The target is a bacterial protein annotated as a DNA mimic protein DMP19 C-terminal domain-containing protein.

Target sequence: MDKQEVAELVKVMEDEVNKGGFHQFFYNNAGDNTMEIIQALETIGALKMADIVKRAASMFPGGIPPKDRFVRQRILLANFPHAVAFESLNNEFFDYPDNLSSLVKRHLQQG

Starting minibinder sequence: MSKEEKFAELLAFLIAQIFVFGENFLLSIAYRKRRKEKNGEPFTEEDFRELFEDFLKYIREAISDFFDEVA

Folding the sequences together gives this model.
């Protein structure tokens, strides 16, 4: 995964979660890349944010959000018909335990 | 499954999507206000308009998907 791809994955996740929490993130196309986003967060050293995303992802049946967005949306609405299901994890994200912008910038500069 | 049963199932899913979009819209207002307050910035009419347009975009996309699936 190149440095620009890492930065883009983190940015897309950050934008979606800030807009509508993890429910919106999983609903939209950004959720297609949930596992890649976890890897990108680990790569830049955002380990607390990676843990938050991992825990949100683990709420899906089978422990992993499906890559197929249509399948994922149906599972999401069937199992979590109300966005409040992710509210605890959303609040953890909003505390910003990792400074994502600084970590992304540092990662891009390392090579 | 009959044509009528498929249509009813797809319509029920569309209604569920719209309900969730409404909840997400209300939460997005709260989240944006929280972020603005943390940064010492006001929540403005433009913030609301942007969030509302996103909400409408999700509804429009769901309706488009609905018609694609019933075709």
């Amino acid at each position: 995964m190149d440095k620009q791809e890492v930065a883009e994955l983190v940015k897309v996740m950050e934008d979606e979660v800030n807009k509508g929490g993890f429910h919106q993130f999983f609903y939209n196309n950004a959720g297609d890349n949930t596992m890649e986003i976890i890897q990108a967060l680990e790569t830049i050293g955002a380990l607390k944010m990676a843990d938050i995303v991992k825990r949100a992802a683990s709420m899906f049946p089978g422990g992993i959000p499906p890559k197929d967005r249509f399948v994922r949306q149906r599972i999401l609405l069937a199992n979590f018909p109300h966005a409040v299901a992710f509210e605890s994890l959303n609040n953890e994200f909003f505390d910003y335990p990792d400074n994502l912008s600084s970590l992304v910038k540092r990662h891009l500069q390392q090579g | 499954m009959s044509k009528e049963e498929k249509f009813a199932e797809l319509l029920a899913f569309l209604i569920a999507q719209i309900f969730v979009f409404g909840e997400n819209f209300l939460l997005s207002i709260a989240y944006r206000k929280r972020r603005k307050e943390k940064n010492g910035e006001p929540f403005t009419e433009e913030d609301f308009r942007e969030l509302f347009e996103d909400f409408l975009k999700y509804i429009r996309e769901a309706i488009s998907d609905f018609f694609d699936e019933v075709a």

All structures and changes in binding described here are the predictions of a computational model, not experimental observations.

The first variant carries D54N, in the binder's second helix, where the aspartate forms a salt bridge with target K19. Predicted binding is improved, and the variant becomes the running best. N54 rests against K19 without the charge pairing. Elsewhere, binder A16, N24 and R34 gain contacts with target L77, G20 and the N91 backbone, respectively, while binder Q17 and V20 leave L77 and Q17 loses its hydrogen bond to target Y27. The benefit may come from this broader resettling of the interface.

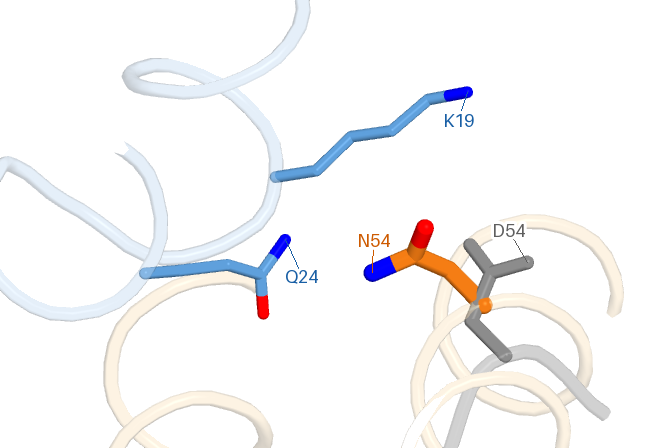
D54N beside target K19 and Q24, with the old side chain in gray, the new one in orange and target residues in blue. In every panel, a dashed line is a polar contact in that particular model; a bond that most other predictions lack is treated as absent in the text.

In the first helix, Q17R replaces a glutamine that lies against target Y27. Predicted affinity falls, and Q17 is retained. The arginine keeps the contact and adds a hydrogen bond to Y27, and binder V20 returns to target L77. However, binder A16 parts from L77, and binder R35 loses a hydrogen bond to target Y96. Accommodating the longer, charged side chain seems to cost more than its new bond provides.

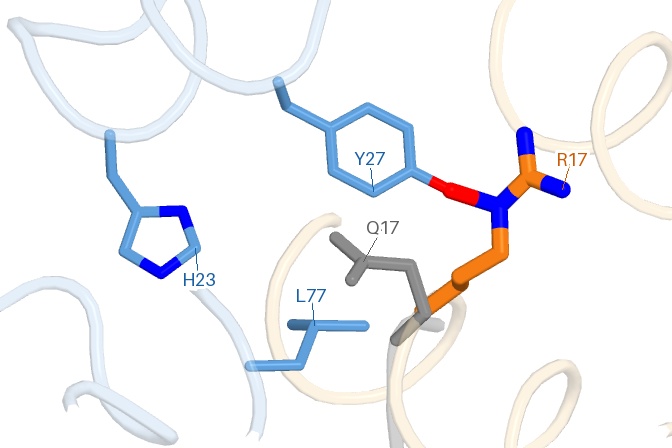
Q17R with target H23, Y27 and L77.

A16L enlarges a first-helix alanine that touches target L77. The variant comes out far ahead in the prediction and is carried forward. L16 has the same partner, while binder F13 loses contact with target Q73 and binder R34 gives up its bond to the target N91 backbone. Leucine probably covers more of L77 than a lone methyl group can, removing more nonpolar surface from water.

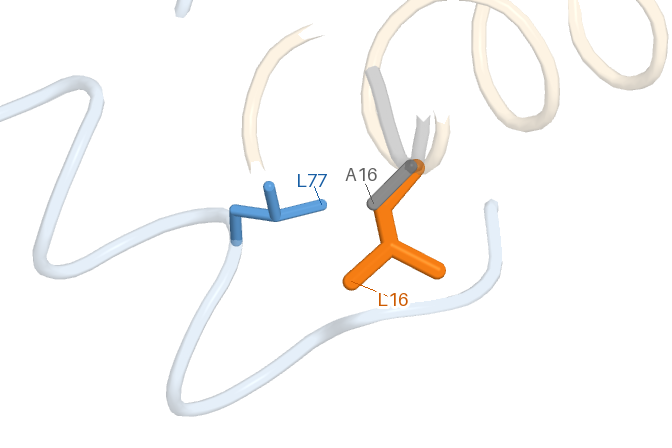
A16L next to target L77.

E23A trims a first-helix glutamate that lies against target H82 and hydrogen-bonds both to that residue and to the backbone of target A83. The predicted effect is strongly negative, so E23 stays. The model can no longer place the binder on the target with confidence, leaving no new contacts to interpret. Hydrogen bonds depend on direction as well as distance, and those of the glutamate may help fix the binder's position.

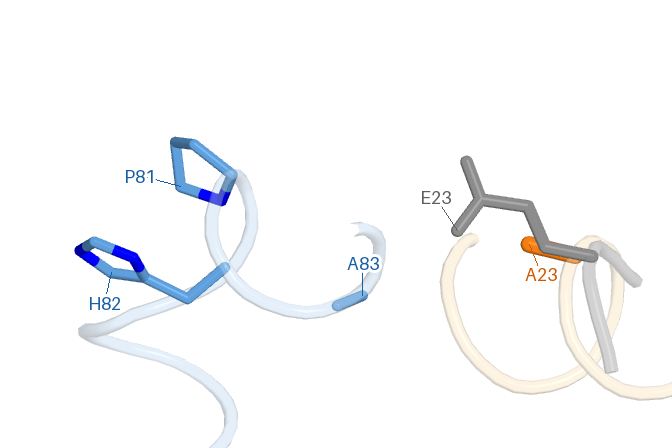
The site of E23A, with target P81, H82 and A83.

Also in the first helix, F21I changes a phenylalanine that sits against target Y27. Predicted binding is sharply reduced, and the mutation is dropped. No reliable bound arrangement emerges. Both side chains are hydrophobic, which suggests that shape matters here: a short, branched isoleucine may be unable to reproduce the reach and flat surface that phenylalanine offers the tyrosine ring.

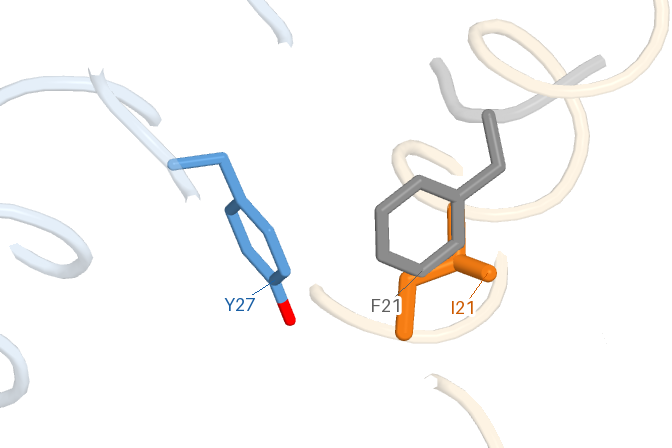
The site of F21I, with target Y27.

L16K puts a lysine in place of the binder leucine that contacts target L77. Predicted affinity falls steeply, and the running best keeps L16. The lysine still touches L77, binder F13 regains target Q73, and binder N54 loses a hydrogen bond to target Q24. Alanine, leucine and lysine all reach L77, so the nature of the contact probably decides the result. Leucine supplies nonpolar bulk without a charge that needs to stay hydrated.

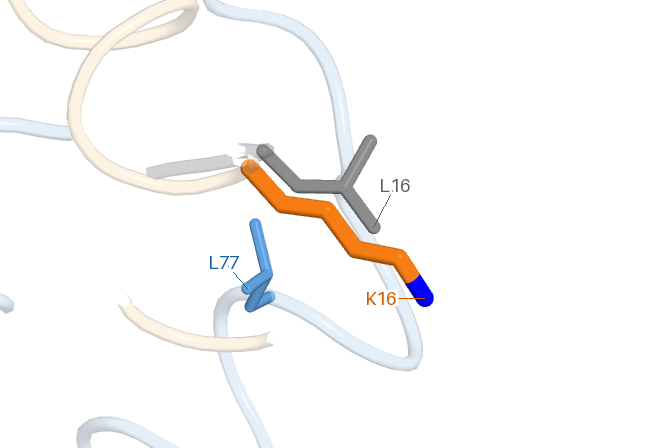
L16K next to target L77.

With E23L, a leucine replaces the binder glutamate bonded to target H82 and the A83 backbone. This variant comes out far behind in the prediction and is set aside. As with alanine, the binder's placement becomes uncertain. Leucine restores much of the glutamate's bulk but none of its side-chain hydrogen bonding, pointing to the carboxylate as the likely essential feature.

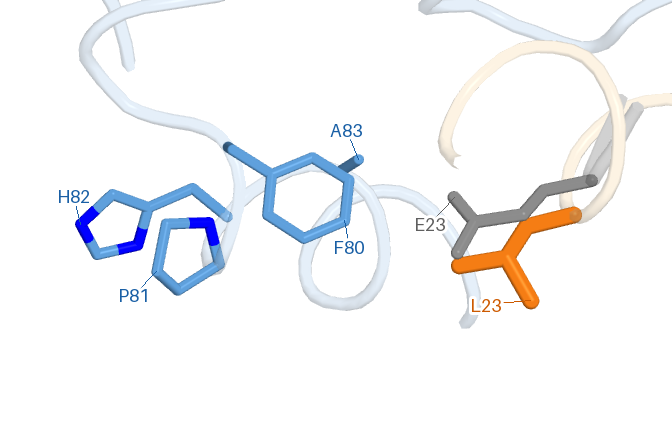
The site of E23L, with target F80, P81, H82 and A83.

Y58M alters a second-helix tyrosine that hydrogen-bonds to target E16 and N28 and nestles against target Q24, Y27 and N28. Predicted affinity rises, and M58 joins the running best. Methionine preserves the packing but forms neither hydrogen bond. Binder V20 gains target P81 and A83, binder F13 picks up target Q73, and binder S28 loses target K19. A flexible side chain may let the helices settle more favorably, and the tyrosine's bonds may have offered little advantage over bonds to water.

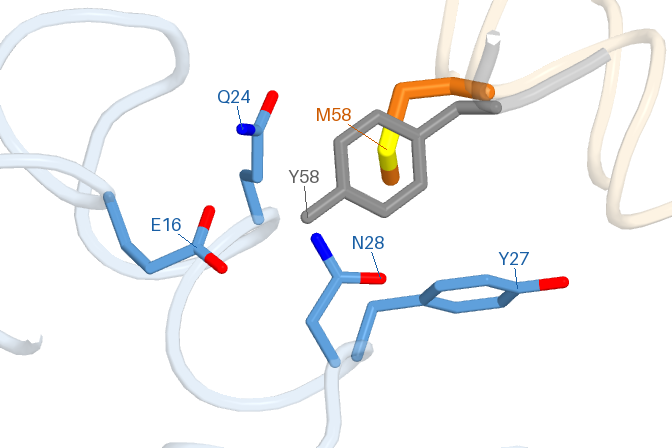
Y58M among target E16, Q24, Y27 and N28.

Near the end of the second helix, E69M replaces a glutamate that leans on target F70. Predicted binding is essentially unchanged, and E69 remains. Methionine meets the same ring, with no contacts altered elsewhere. A more hydrophobic partner for F70 brings no evident benefit, perhaps because this end of the binder stays partly exposed.

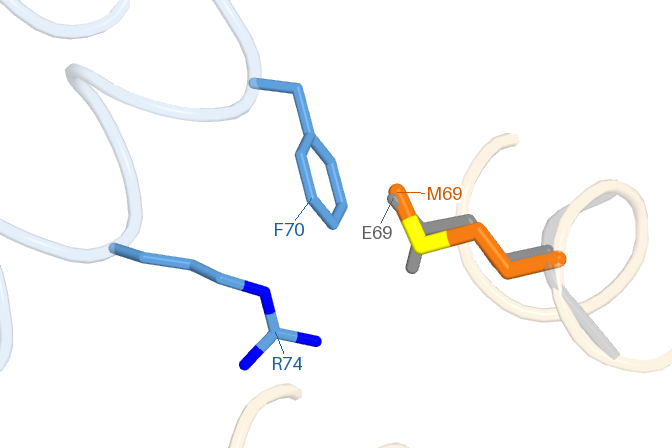
E69M with target F70 and R74.

F13Q exchanges a first-helix phenylalanine, in contact with target Q73, R74 and L77, for a polar amide. The predicted effect is about neutral, and the mutation is not adopted. Q13 holds on to L77 alone, and binder V20 loses target A83. The ring's wider contacts apparently contribute little on balance, in contrast to those of binder F21.

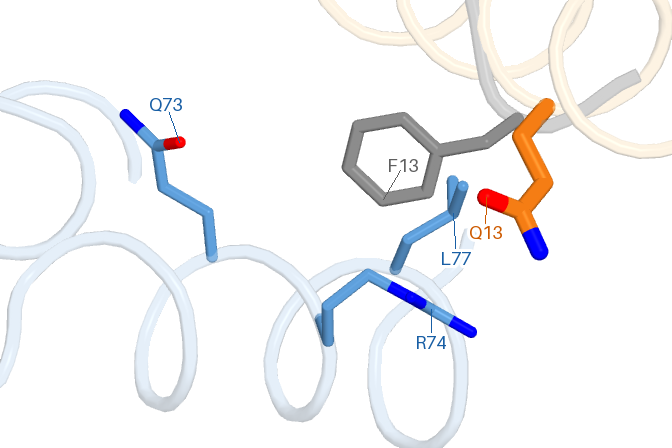
F13Q with target Q73, R74 and L77.

F19Y adds a hydroxyl to a first-helix phenylalanine that only grazes target H82. The variant comes out roughly level in the prediction, so F19 stays. The tyrosine has no persistent contact with the target, consistent with a position at the margin of the interface where a small addition matters little.

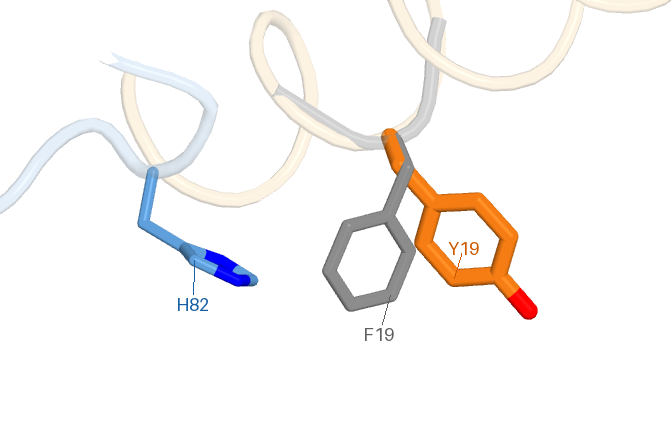
F19Y near target H82.

E23Y introduces an aromatic side chain where the binder glutamate engages target H82 and the A83 backbone. Predicted binding is greatly reduced, and the glutamate is again retained. Y23 lacks the original hydrogen bonds and merely brushes target A83, V84 and E87. Binder V20 shifts from target P81 and A83 to F80, binder L27 loses A83, and binder Y31 gains target N91. Although tyrosine can form hydrogen bonds, it seems no more able than alanine or leucine to stand in for the carboxylate.

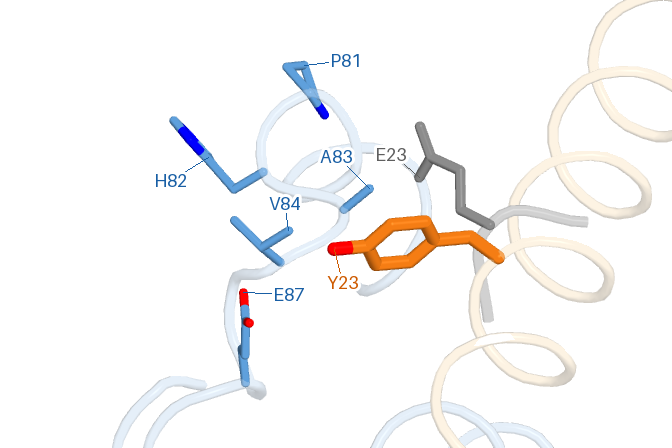
E23Y with target P81, H82, A83, V84 and E87.

Farther along the first helix, Y31R replaces a tyrosine that hydrogen-bonds to target N90 and lies against N90 and F94. The predicted effect is positive, making this variant the running best. R31 loses the hydrogen bond but keeps both packing partners, and it also lies against target E87 and forms a salt bridge with it. Binder L27 gains contact with E87 too. Arginine probably suits this mixed surface because its long stem can pack while its charged tip pairs with the acid.

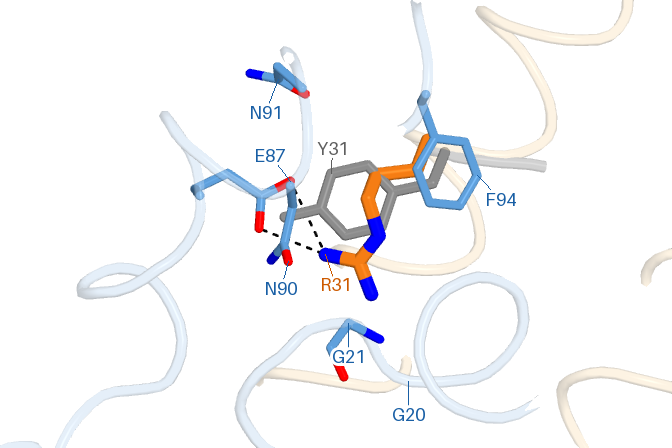
Y31R with target G20, G21, E87, N90, N91 and F94.

E9D shortens a first-helix glutamate that has no lasting contact with the target. Predicted affinity stays about the same, and E9 is kept. The aspartate does form a salt bridge with target R74. An exposed charge pair may barely repay the cost of displacing water and restraining the side chains, which could explain the lack of benefit.

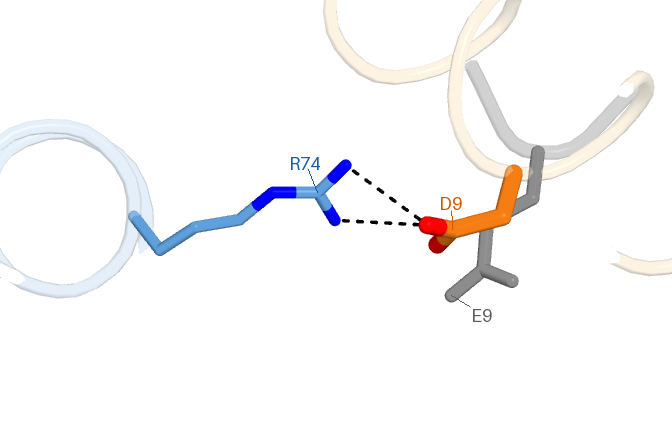
E9D beside target R74.

E69H places a histidine where the binder glutamate touches target F70. Predicted binding is effectively unchanged, and the running best stands. Histidine contacts F70 just as glutamate and methionine do. Similar results with acidic, nonpolar and aromatic residues suggest that this contact has little chemical preference.

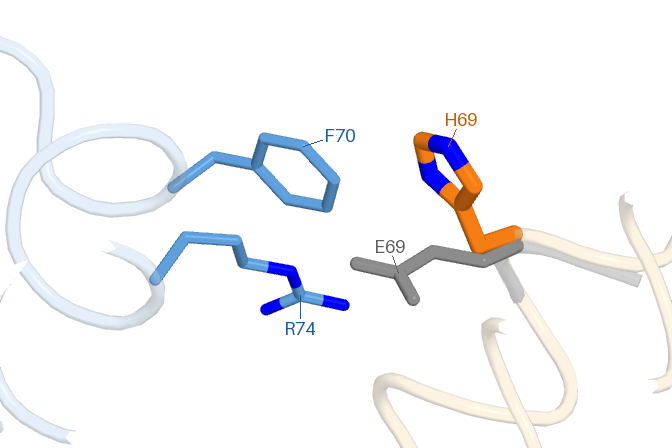
E69H with target F70 and R74.

N24L changes a first-helix asparagine that sits against target G20 and A83 and hydrogen-bonds to the G20 backbone. The variant comes out behind in the prediction and is not carried forward. Leucine touches target H23 and A83 but loses G20 altogether. Binder V20 also leaves target P81 and A83, and binder R31 loses its packing against target E87. The small amide probably satisfies a backbone group that leucine cannot, helping to keep its neighbors seated.

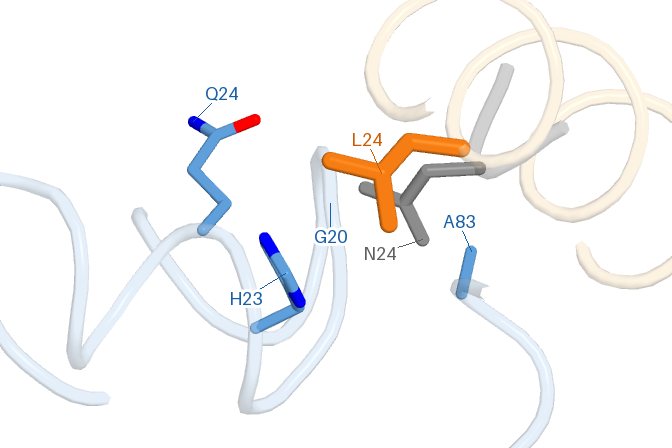
N24L among target G20, H23, Q24 and A83.

R35Q replaces a first-helix arginine that lies along target F94 and Y96 and hydrogen-bonds to the F94 backbone. The predicted effect is close to neutral, so R35 remains. Glutamine retains only the packing against F94. The lost contacts do not explain the level result, and they may simply be worth little.

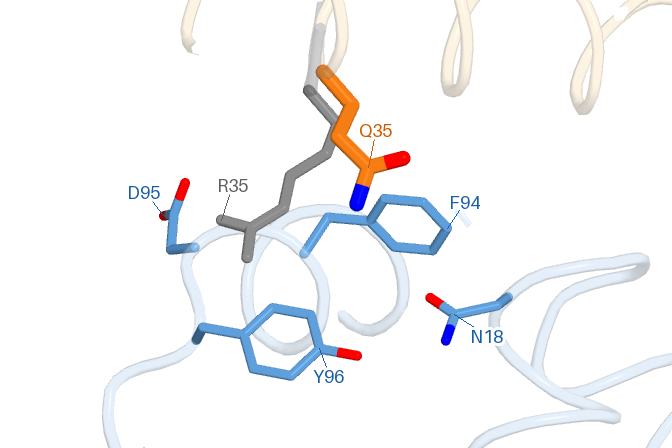
R35Q with target N18, F94, D95 and Y96.

E41K reverses a charge in the binder's connecting loop, at a glutamate with no stable partner on the target. The variant is about even with the running best in the prediction and is not adopted. Lysine likewise finds no partner. Binder R35 gains a hydrogen bond to target N18 and loses its packing with target Y96, while binder R31 leaves target N90. These shifts appear to be minor or to cancel out.

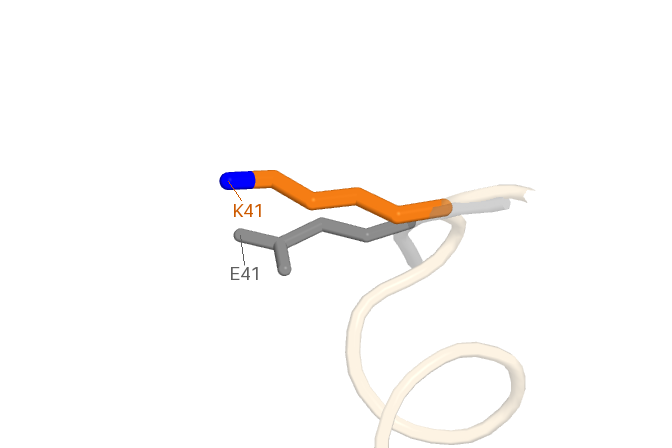
E41K in the binder's loop, with no target residue close enough to be drawn.

The best design overall carries A16L+Y31R+D54N+Y58M. Its predicted binding is greatly improved over that of the starting design, and its interface is modelled with confidence.

Final sequence: MSKEEKFAELLAFLILQIFVFGENFLLSIARRKRRKEKNGEPFTEEDFRELFENFLKMIREAISDFFDEVA

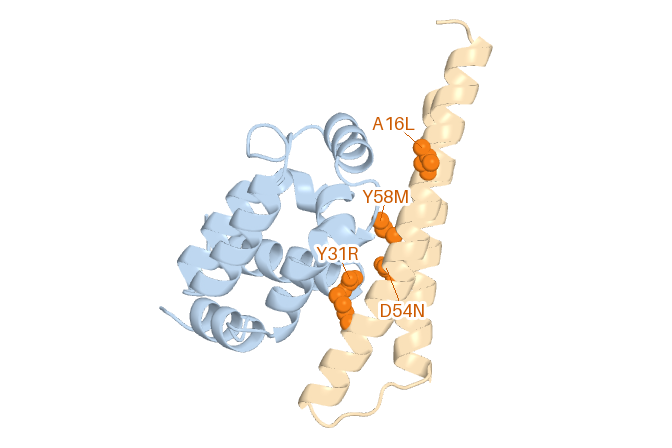
The whole final complex, with the target in pale blue, the binder in pale orange and the side chains that differ from the start as orange spheres.

Against this target, the predictions favor a first helix that combines well-shaped nonpolar contacts with specific polar ones. Binder position 16 does best with a substantial hydrophobic side chain, leucine, against target L77, and position 21 with a phenylalanine ring against target Y27. Glutamate is preferred at 23, for target H82 and the A83 backbone, and asparagine at 24, for the target G20 backbone. At 31, arginine joins packing against target N90 and F94 to a salt bridge with E87. On the second helix, the predictions favor a neutral asparagine at 54, beside target K19 and Q24, and a flexible methionine at 58, against target Q24, Y27 and N28.

The changes to avoid, judging by the largest predicted losses, are replacing binder E23, putting lysine at 16 and exchanging F21 for isoleucine. Arginine at 17 and leucine at 24 carry smaller but clear penalties. Binder positions 9, 13, 19, 35, 41 and 69 tolerate the substitutions tried without gaining from them. An added hydrogen bond or salt bridge does not by itself raise predicted affinity, and the favored side chains appear to be those that match their own patch of the target while letting the rest of the interface fit.